# Designing a two-helix face for a mixed surface on a bacterial lysozyme

## The site and the starting interface

The target is a lysozyme from a gammaproteobacterium, an enzyme of the family that cuts bacterial cell walls. The site poses a mixed chemical problem. A strip of nonpolar and aromatic side chains calls for greasy packing, but acidic residues line one side of it, and a nearby loop holds positive and negative charges close together. A binder has to cover the strip without burying charges that lack partners.

All structures and outcomes here are computed; no experiment has yet checked any of them.

Target sequence: MNTDTFNEMTQEIKADEGVINEVYLDHLGLPTVGIGHLIREDDPENGLAVGTKIDSERVHELFEADLYTCVAETKLLYPQFEELPAEAQKILCNMMFNMGRPRLSRFHKMKKAVDSSDWTEAANQMLDSKWAKQVPNRANRLIERMKNIQT

Starting binder sequence: QKEKKKSRSPKYYEKLIKRYEKEFPEALIILLELIVERLAESSNSKKLKKKKDNFVAAYKKNNPKYADELLEELLEEFKEHSRSRRRKKKKKKQ

Predicted structure:
């Protein structure tokens, strides 16, 4: 993933997640901070009350670390990741950041489609998912982009 | 870049790397290569790259004691990298 694509992916994920410089609960009631960072038990933020302000530089440190892990885990699932179109790279990383490796790894039919560069079928498999129902606005934007990848 | 200027930025990479070594070793090499590549774009990367390559070689050969020693050397190099960038930034702002 070249630097321009990484920077584009970064801005897209940041826009999709939003930035909240305090501890909050996500839609599942889980303690979260910053740009969609789920607070781990070994994080220094663990146990802080909802509404506790967090320094913006700390929020961006967490986000950068989460981006590195997101890209690394996506490359593990897609060994051909570096040969994929930049658009596919960004879409897959956005999905990884949103749902995590366990959920994304279950998209077996999407992976087969991506492996064959069948972008229309990949988009169909994204649409045919619980994920697309849970986050329809985000999913529909990513599905439209996947469909439009030039082959 | 920005995180590497803070005294605690190398600690966060250390914590992240140690977590992946324990919990997700399949992704560890990929993660290290990504981090070192990004750090190398902005500074002297020869030492970081060499220490990363040595660790990866020991890890692939399943030599755990030697790999652990090399990981500690790599993490120390992350700290040196961060301190060097901080010192350069201070000199520019005088």
């Amino acid at each position: 993933m070249n630097t321009d694509t990484f920077n584009e992916m970064t801005q897209e994920i940041k826009a999709d997640e939003g930035v909240i410089n305090e501890v909050y609960l996500d839609h599942l009631g889980l303690p979260t901070v910053g740009i969609g960072h789920l607070i781990r038990e070994d994080d220094p933020e663990n146990g802080l009350a909802v509404g506790t302000k967090i320094d913006s530089e700390r929020v961006h440190e967490l986000f950068e670390a989460d981006l590195y892990t997101c890209v690394a885990e996506t490359k593990l699932l897609y060994p051909q990741f570096e040969e994929l179109p930049a658009e596919a790279q960004k879409i897959l990383c956005n999905m990884m950041f949103n749902m995590g490796r366990p959920r994304l790894s279950r998209f077996h039919k999407m992976k087969k489609a991506v492996d064959s560069s069948d972008w229309t079928e990949a988009a169909n498999q994204m649409l045919d998912s619980k994920w697309a129902k849970q986050v329809p606005n985000r999913a529909n934007r990513l599905i439209e982009r996947m469909k439009n990848i030039q082959t | 870049q920005k995180e590497k200027k803070k005294s605690r930025s190398p600690k966060y990479y250390e914590k992240l790397i140690k977590r992946y070594e324990k919990e997700f070793p399949e992704a560890l090499i990929i993660l290290l290569e990504l981090i070192v590549e990004r750090l190398a774009e902005s500074s002297n990367s020869k030492k970081l790259k060499k220490k990363k390559d040595n660790f990866v070689a020991a890890y692939k050969k399943n030599n755990p004691k030697y790999a652990d020693e090399l990981l500690e050397e790599l993490l120390e190099e992350f700290k040196e990298h961060s301190r060097s960038r901080r010192r350069k930034k201070k000199k520019k702002k005088q």

The starting minibinder uses two helices. On helix 1, Y13 rests on target Y68, L16 on T69, and Y20 on T69 and E73, while K15, R19 and E23 face the loop containing R40, D42 and D43. On helix 2, I30, L31, L34 and I35 cover the strip formed by Y68, V71, A72 and L76. This design is the first template.

## Helix 1 beside the R40 loop

The first round tests E23D. E23, near the end of helix 1, forms a salt bridge with target R40. The mutation is predicted to weaken binding, and the template stays. The model gives no reliable placement for D23, so its contacts cannot be read. Aspartate keeps the negative charge but is shorter, which may leave it poorly matched to R40.

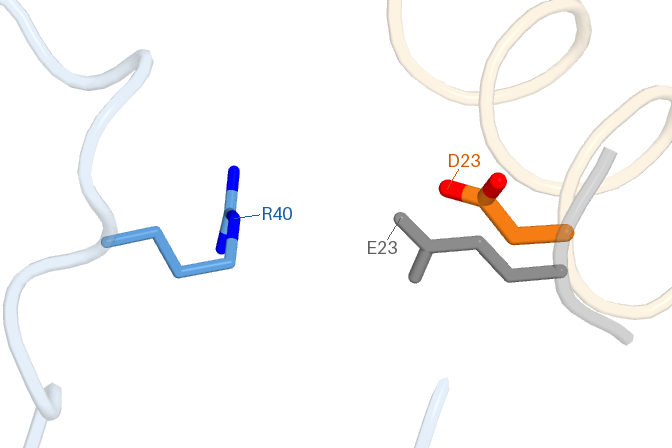
Close-up of E23D, with the old side chain in gray, the new one in orange and the target's R40 in blue. Dashes in these pictures mark polar contacts in a single prediction; only those that persist from model to model count as bonds in the text.

The next round combines E3V + K4L + K15L. E3 and K4 have no steady target contact. K15 lies against D42, hydrogen-bonds to its backbone and forms a salt bridge with D43. The variant scores level with the template, which is retained. L15 still touches D42, L4 only grazes E64, and binder R19 now forms salt bridges with D42 and D43. That new pairing probably offsets the charge lost at position 15.

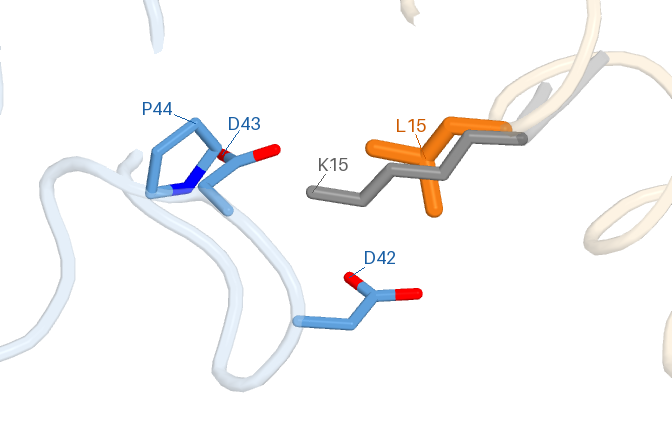
Close-up of K15L beside the target's D42, D43 and P44.

K6L + S9E + R19Q follows. K6 touches nothing steadily, S9 lightly brushes E61, and R19 lies along R40 despite their like charges. Together the mutations are predicted to diminish binding severely, so the template is unchanged. No trustworthy interface emerges to compare. S9E does place a negative charge near acidic E61, a plausible source of repulsion, but the round cannot separate the three effects.

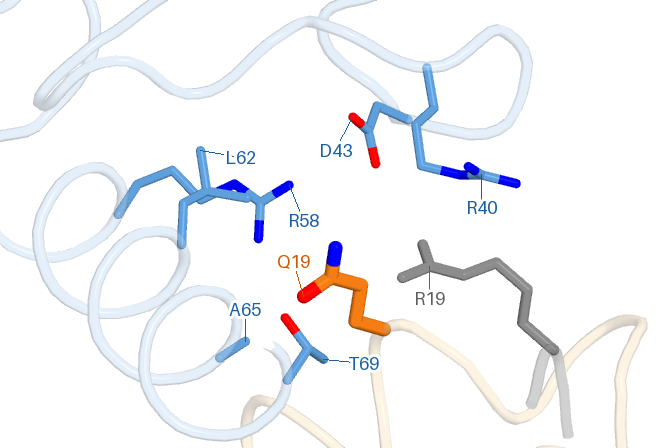
Close-up of R19Q, the variant laid onto the earlier design's pose, with the target's R40, D43, R58, L62, A65 and T69.

## The start of helix 2 and the surface around T69

E26F changes a residue at the start of helix 2, where E26 rests against L76. The variant scores far below the template and is set aside. Its binding position is too uncertain to show what F26 would touch. The likely problem is the exchange of a charged side chain for a bulky nonpolar ring, although the contacts cannot confirm this.

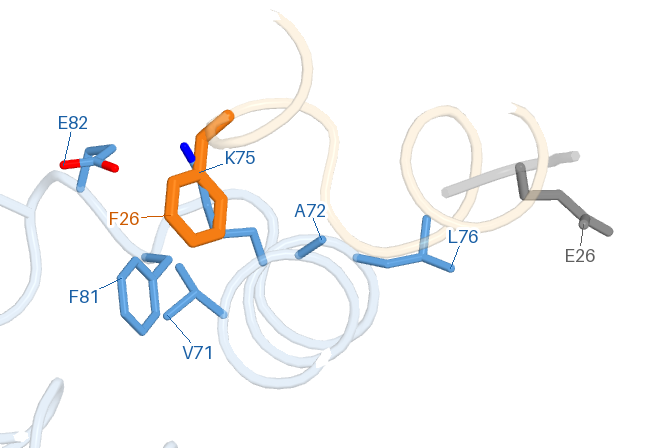
Close-up of E26F, the variant laid onto the earlier design's pose, with the target's V71, A72, K75, L76, F81 and E82.

E3H returns to the beginning of the binder, where E3 has no steady contact with the target. The predicted binding is essentially unchanged, and the template stays. H3 finds no steady contact either, so this position probably lies too far from the target for its charge to matter much.

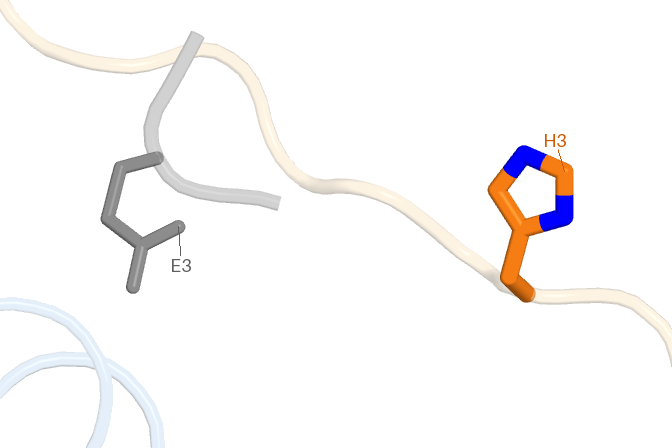
Close-up of E3H, the old binder laid onto the new pose, with no target residue close enough to be drawn.

L16M alters the inner face of helix 1, where L16 sits against T69. The mutation is predicted to destabilize the complex, and L16 remains in the template. No dependable contacts can be assigned to M16. Both side chains are nonpolar, but methionine is more flexible, which may make it a poorer fit here.

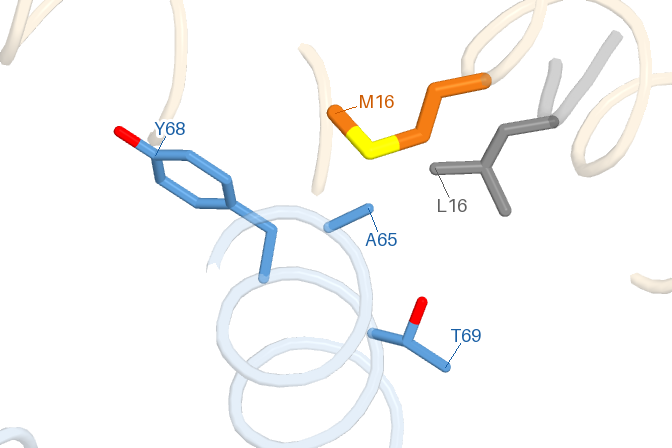
Close-up of L16M beside the target's A65, Y68 and T69.

I30P falls near the start of helix 2, where I30 covers A72, K75 and L76. This mutation is predicted to strengthen binding by a large margin, and it is carried forward in a new template. P30 still touches A72 and K75 but leaves L76, and the whole pose shifts. R8 now reaches E61 and forms a salt bridge with E64, and Y12 hydrogen-bonds to the backbone of E61, while K15 gives up its contacts with D42 and D43. Proline is rigid and often tolerated in the first turn of a helix, so it may favor a better helix placement.

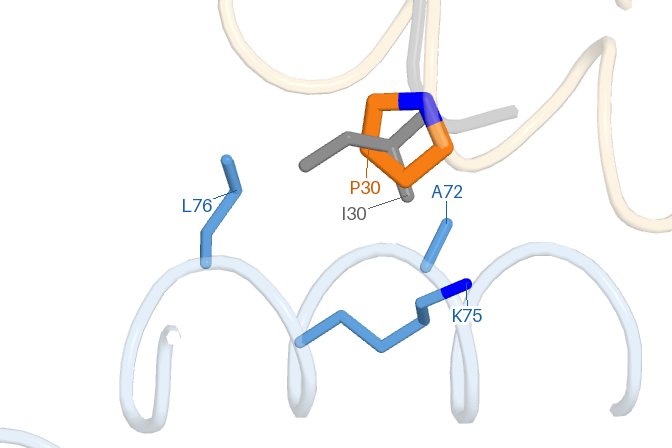
Close-up of I30P beside the target's A72, K75 and L76.

## The acidic side and the target's first residues

S9R is tried on the P30 template, in which S9 has no steady contact. It scores below the template and is not kept. R9 does form a salt bridge with E57 and lies against E57 and E61, and L16 regains T69. However, R8 loses its contacts with E61 and E64, and Y12 loses a hydrogen bond to the backbone of A65. The new charge pairing probably displaces existing contacts instead of simply adding to them.

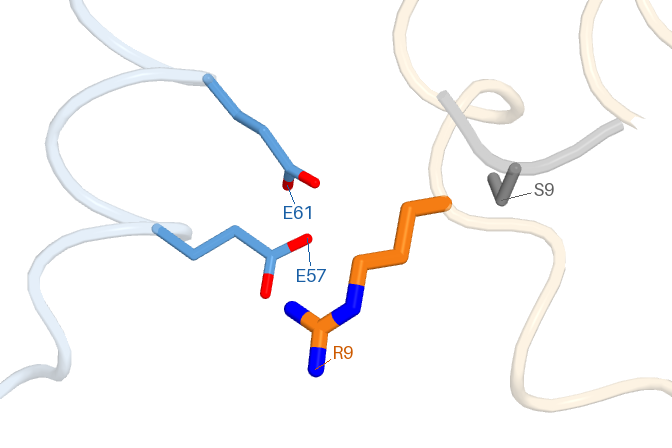
Close-up of S9R beside the target's E57 and E61.

E37P sits well inside helix 2, where E37 only skims M1. The mutation is predicted to weaken binding, leaving the template as it was. P37 has no steady contact, R38 no longer rests on Y68, and E41 no longer touches T3. Proline cannot supply the usual backbone hydrogen bond within a helix, so it probably disturbs the helix that positions these neighbors.

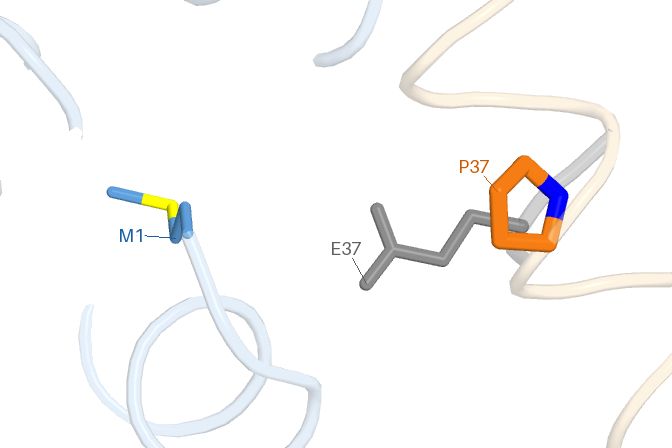
Close-up of E37P beside the target's M1.

E3L + K6T + E26F is the next combination. E3 and K6 lack steady contacts, while E26 lightly meets L76. The variant scores far below the template, which stays in place. Its contacts again cannot be read with confidence. E26F also fares very poorly alone in the first template, so the large nonpolar ring is a reasonable suspect, though this round does not isolate it.

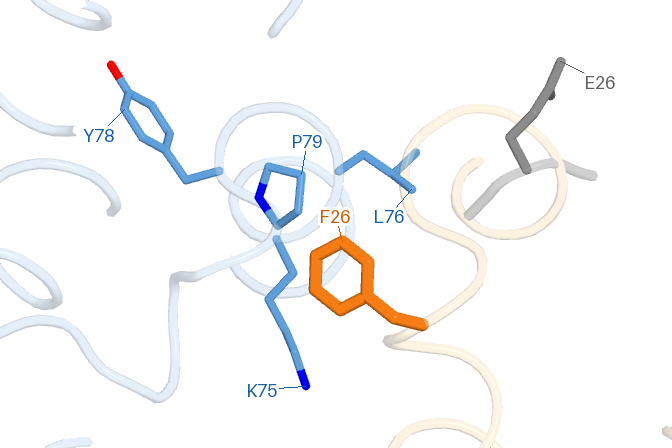
Close-up of E26F, the variant laid onto the earlier design's pose, with the target's K75, L76, Y78 and P79.

S9R + Y12R + L34I comes next. S9 is free of steady contacts, Y12 rests on E61 and hydrogen-bonds to the backbone of E61 and A65, and L34 covers F6, Y68 and V71. Together these mutations are predicted to boost binding, and all three enter the template. R12 forms a salt bridge with E64, Y13 gains a hydrogen bond to E64, and I34 keeps the same nonpolar neighbors as L34. R9 makes no steady contact, and R8 loses E61 and E64. Opposite charges at R12 and E64 offer a likely contribution, but the gain belongs to the set.

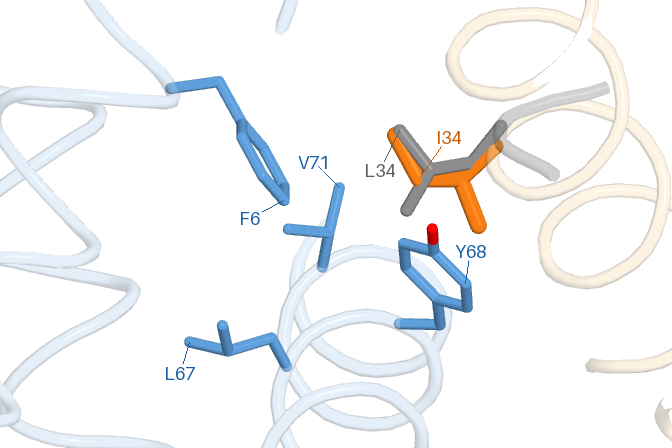
Close-up of L34I beside the target's F6, L67, Y68 and V71.

## The central surface around Y68 and T69

L31Y changes the middle of helix 2, where L31 covers Y68, T69 and A72. The variant scores below the template and is dropped. Y31 touches the same three residues, but Y20 leaves T69 and E73, and E23 loses its salt bridge with R40, while R19 gains one with D42. The larger tyrosine probably crowds the surrounding interface.

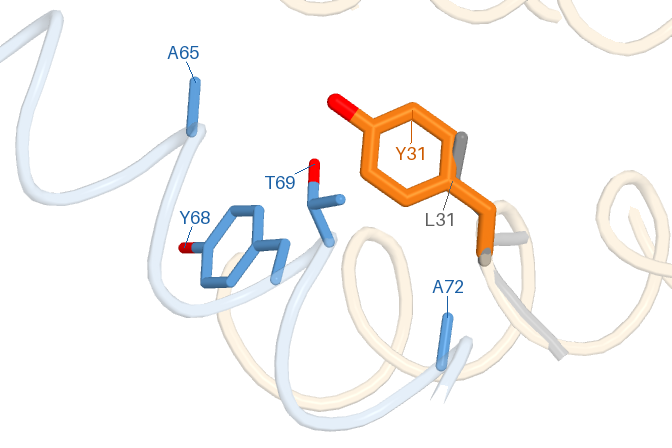
Close-up of L31Y beside the target's A65, Y68, T69 and A72.

K15E + E33N + I35G changes both helices. K15 hydrogen-bonds to the backbone of D42, E33 forms a salt bridge with K75, and I35 sits against Y68. The combination is predicted to destabilize the complex strongly, and the template remains. No reliable contacts replace the old ones. K15E reverses a charge beside acidic D42, which is plausibly harmful, but the other two mutations may matter as much.

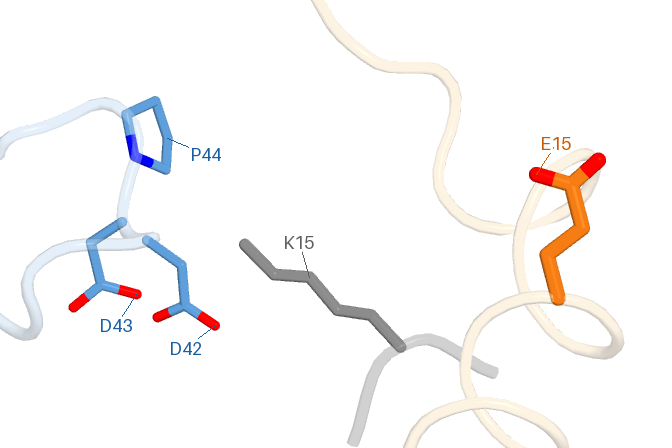
Close-up of K15E, the variant laid onto the earlier design's pose, with the target's D42, D43 and P44.

R19K + Y20L + I34V follows. R19 lies near like-charged R40, Y20 touches T69 and E73 and hydrogen-bonds to E73, and I34 covers F6, Y68 and V71. Predicted binding falls sharply, and none of the three is retained. K19 gains a salt bridge with D42, but L20 makes no steady contact, V34 loses F6, and both L16 and L31 lose T69. Leucine cannot replace tyrosine's hydrogen bond, one probable cost among changes that remain unseparated.

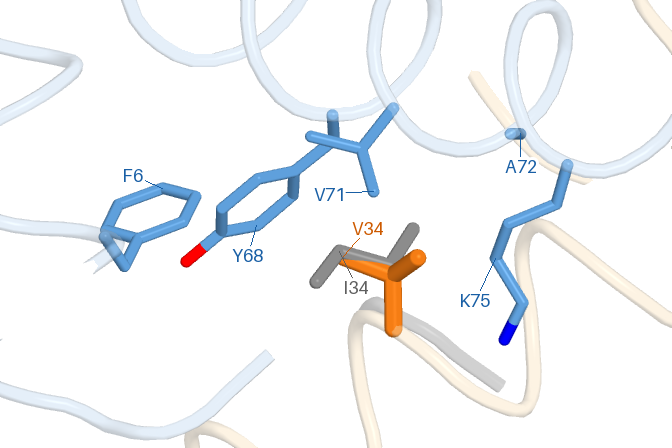
Close-up of I34V beside the target's F6, Y68, V71, A72 and K75.

Y13L tests the residue that touches E64 and Y68 and hydrogen-bonds to E64. The mutation is predicted to stabilize the complex, and L13 joins the template. L13 keeps Y68 but leaves E64. R9 now forms a salt bridge with E64, and R12 adds one with E61, while K15 loses its hydrogen bond to the backbone of D42. Removing the tyrosine may free E64 to pair with arginine, leaving leucine to serve the nonpolar surface.

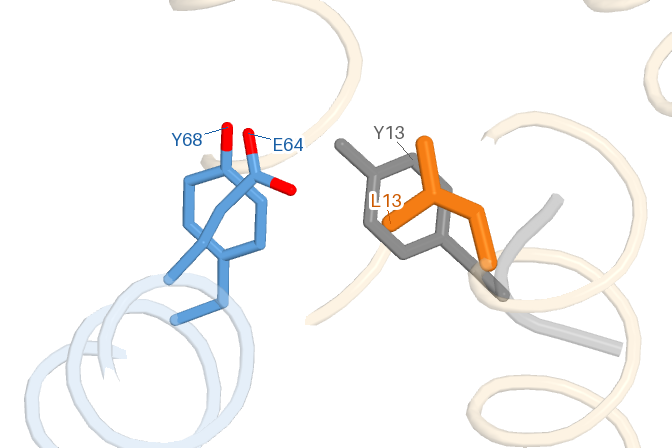
Close-up of Y13L beside the target's E64 and Y68.

## The resulting design

The best design overall carries S9R + Y12R + Y13L + I30P + L34I and scores far above the starting binder. Its interface is modelled with confidence.

Best binder sequence: QKEKKKSRRPKRLEKLIKRYEKEFPEALIPLLEIIVERLAESSNSKKLKKKKDNFVAAYKKNNPKYADELLEELLEEFKEHSRSRRRKKKKKKQ

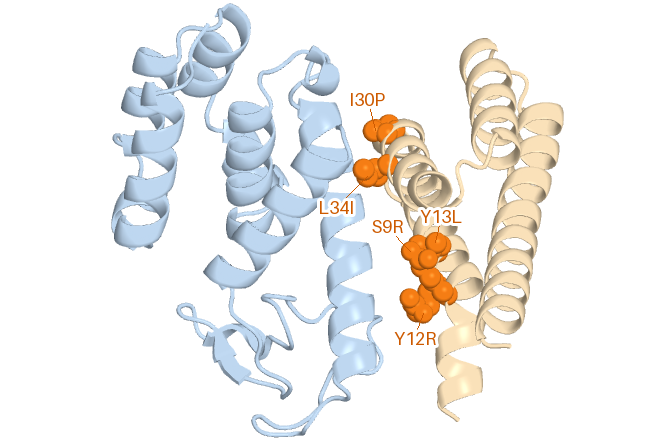
The whole complex, with the target pale blue, the binder pale orange and the side chains that differ from the start shown as orange spheres.

## What this target wants from a binder

The predictions favor a nonpolar core flanked by well-placed charges. On helix 1, leucine suits positions 13 and 16, facing Y68, A65 and T69. On helix 2, leucine at 31 and isoleucine at 34 and 35 cover F6, Y68, T69, V71 and A72. Tyrosine at 31 is disfavored even though it reaches the same residues. Valine at 34 and glycine at 35 appear only in losing combinations, so their separate costs are unknown.

Arginines at 9 and 12 suit acidic E61 and E64, but context matters: S9R alone is unfavorable in the earlier P30 template, and Y12R is never tested alone. Glutamate at 23 suits R40 better than the shorter aspartate. Y20, which bonds to E73, and E33, which pairs with K75, look worth keeping, though neither is tested in isolation. Position 15 is more forgiving: leucine there is tolerated within a neutral combination, while glutamate appears only in a poor one.

At the start of helix 2, the predictions favor glutamate at 26 and proline at 30, and they speak against phenylalanine at 26. Proline deeper in the helix, at 37, is best avoided. Position 3 offers little leverage, since histidine there changes almost nothing. The broader lesson is to judge a mutation by the contacts it costs its neighbors as well as by those it makes itself.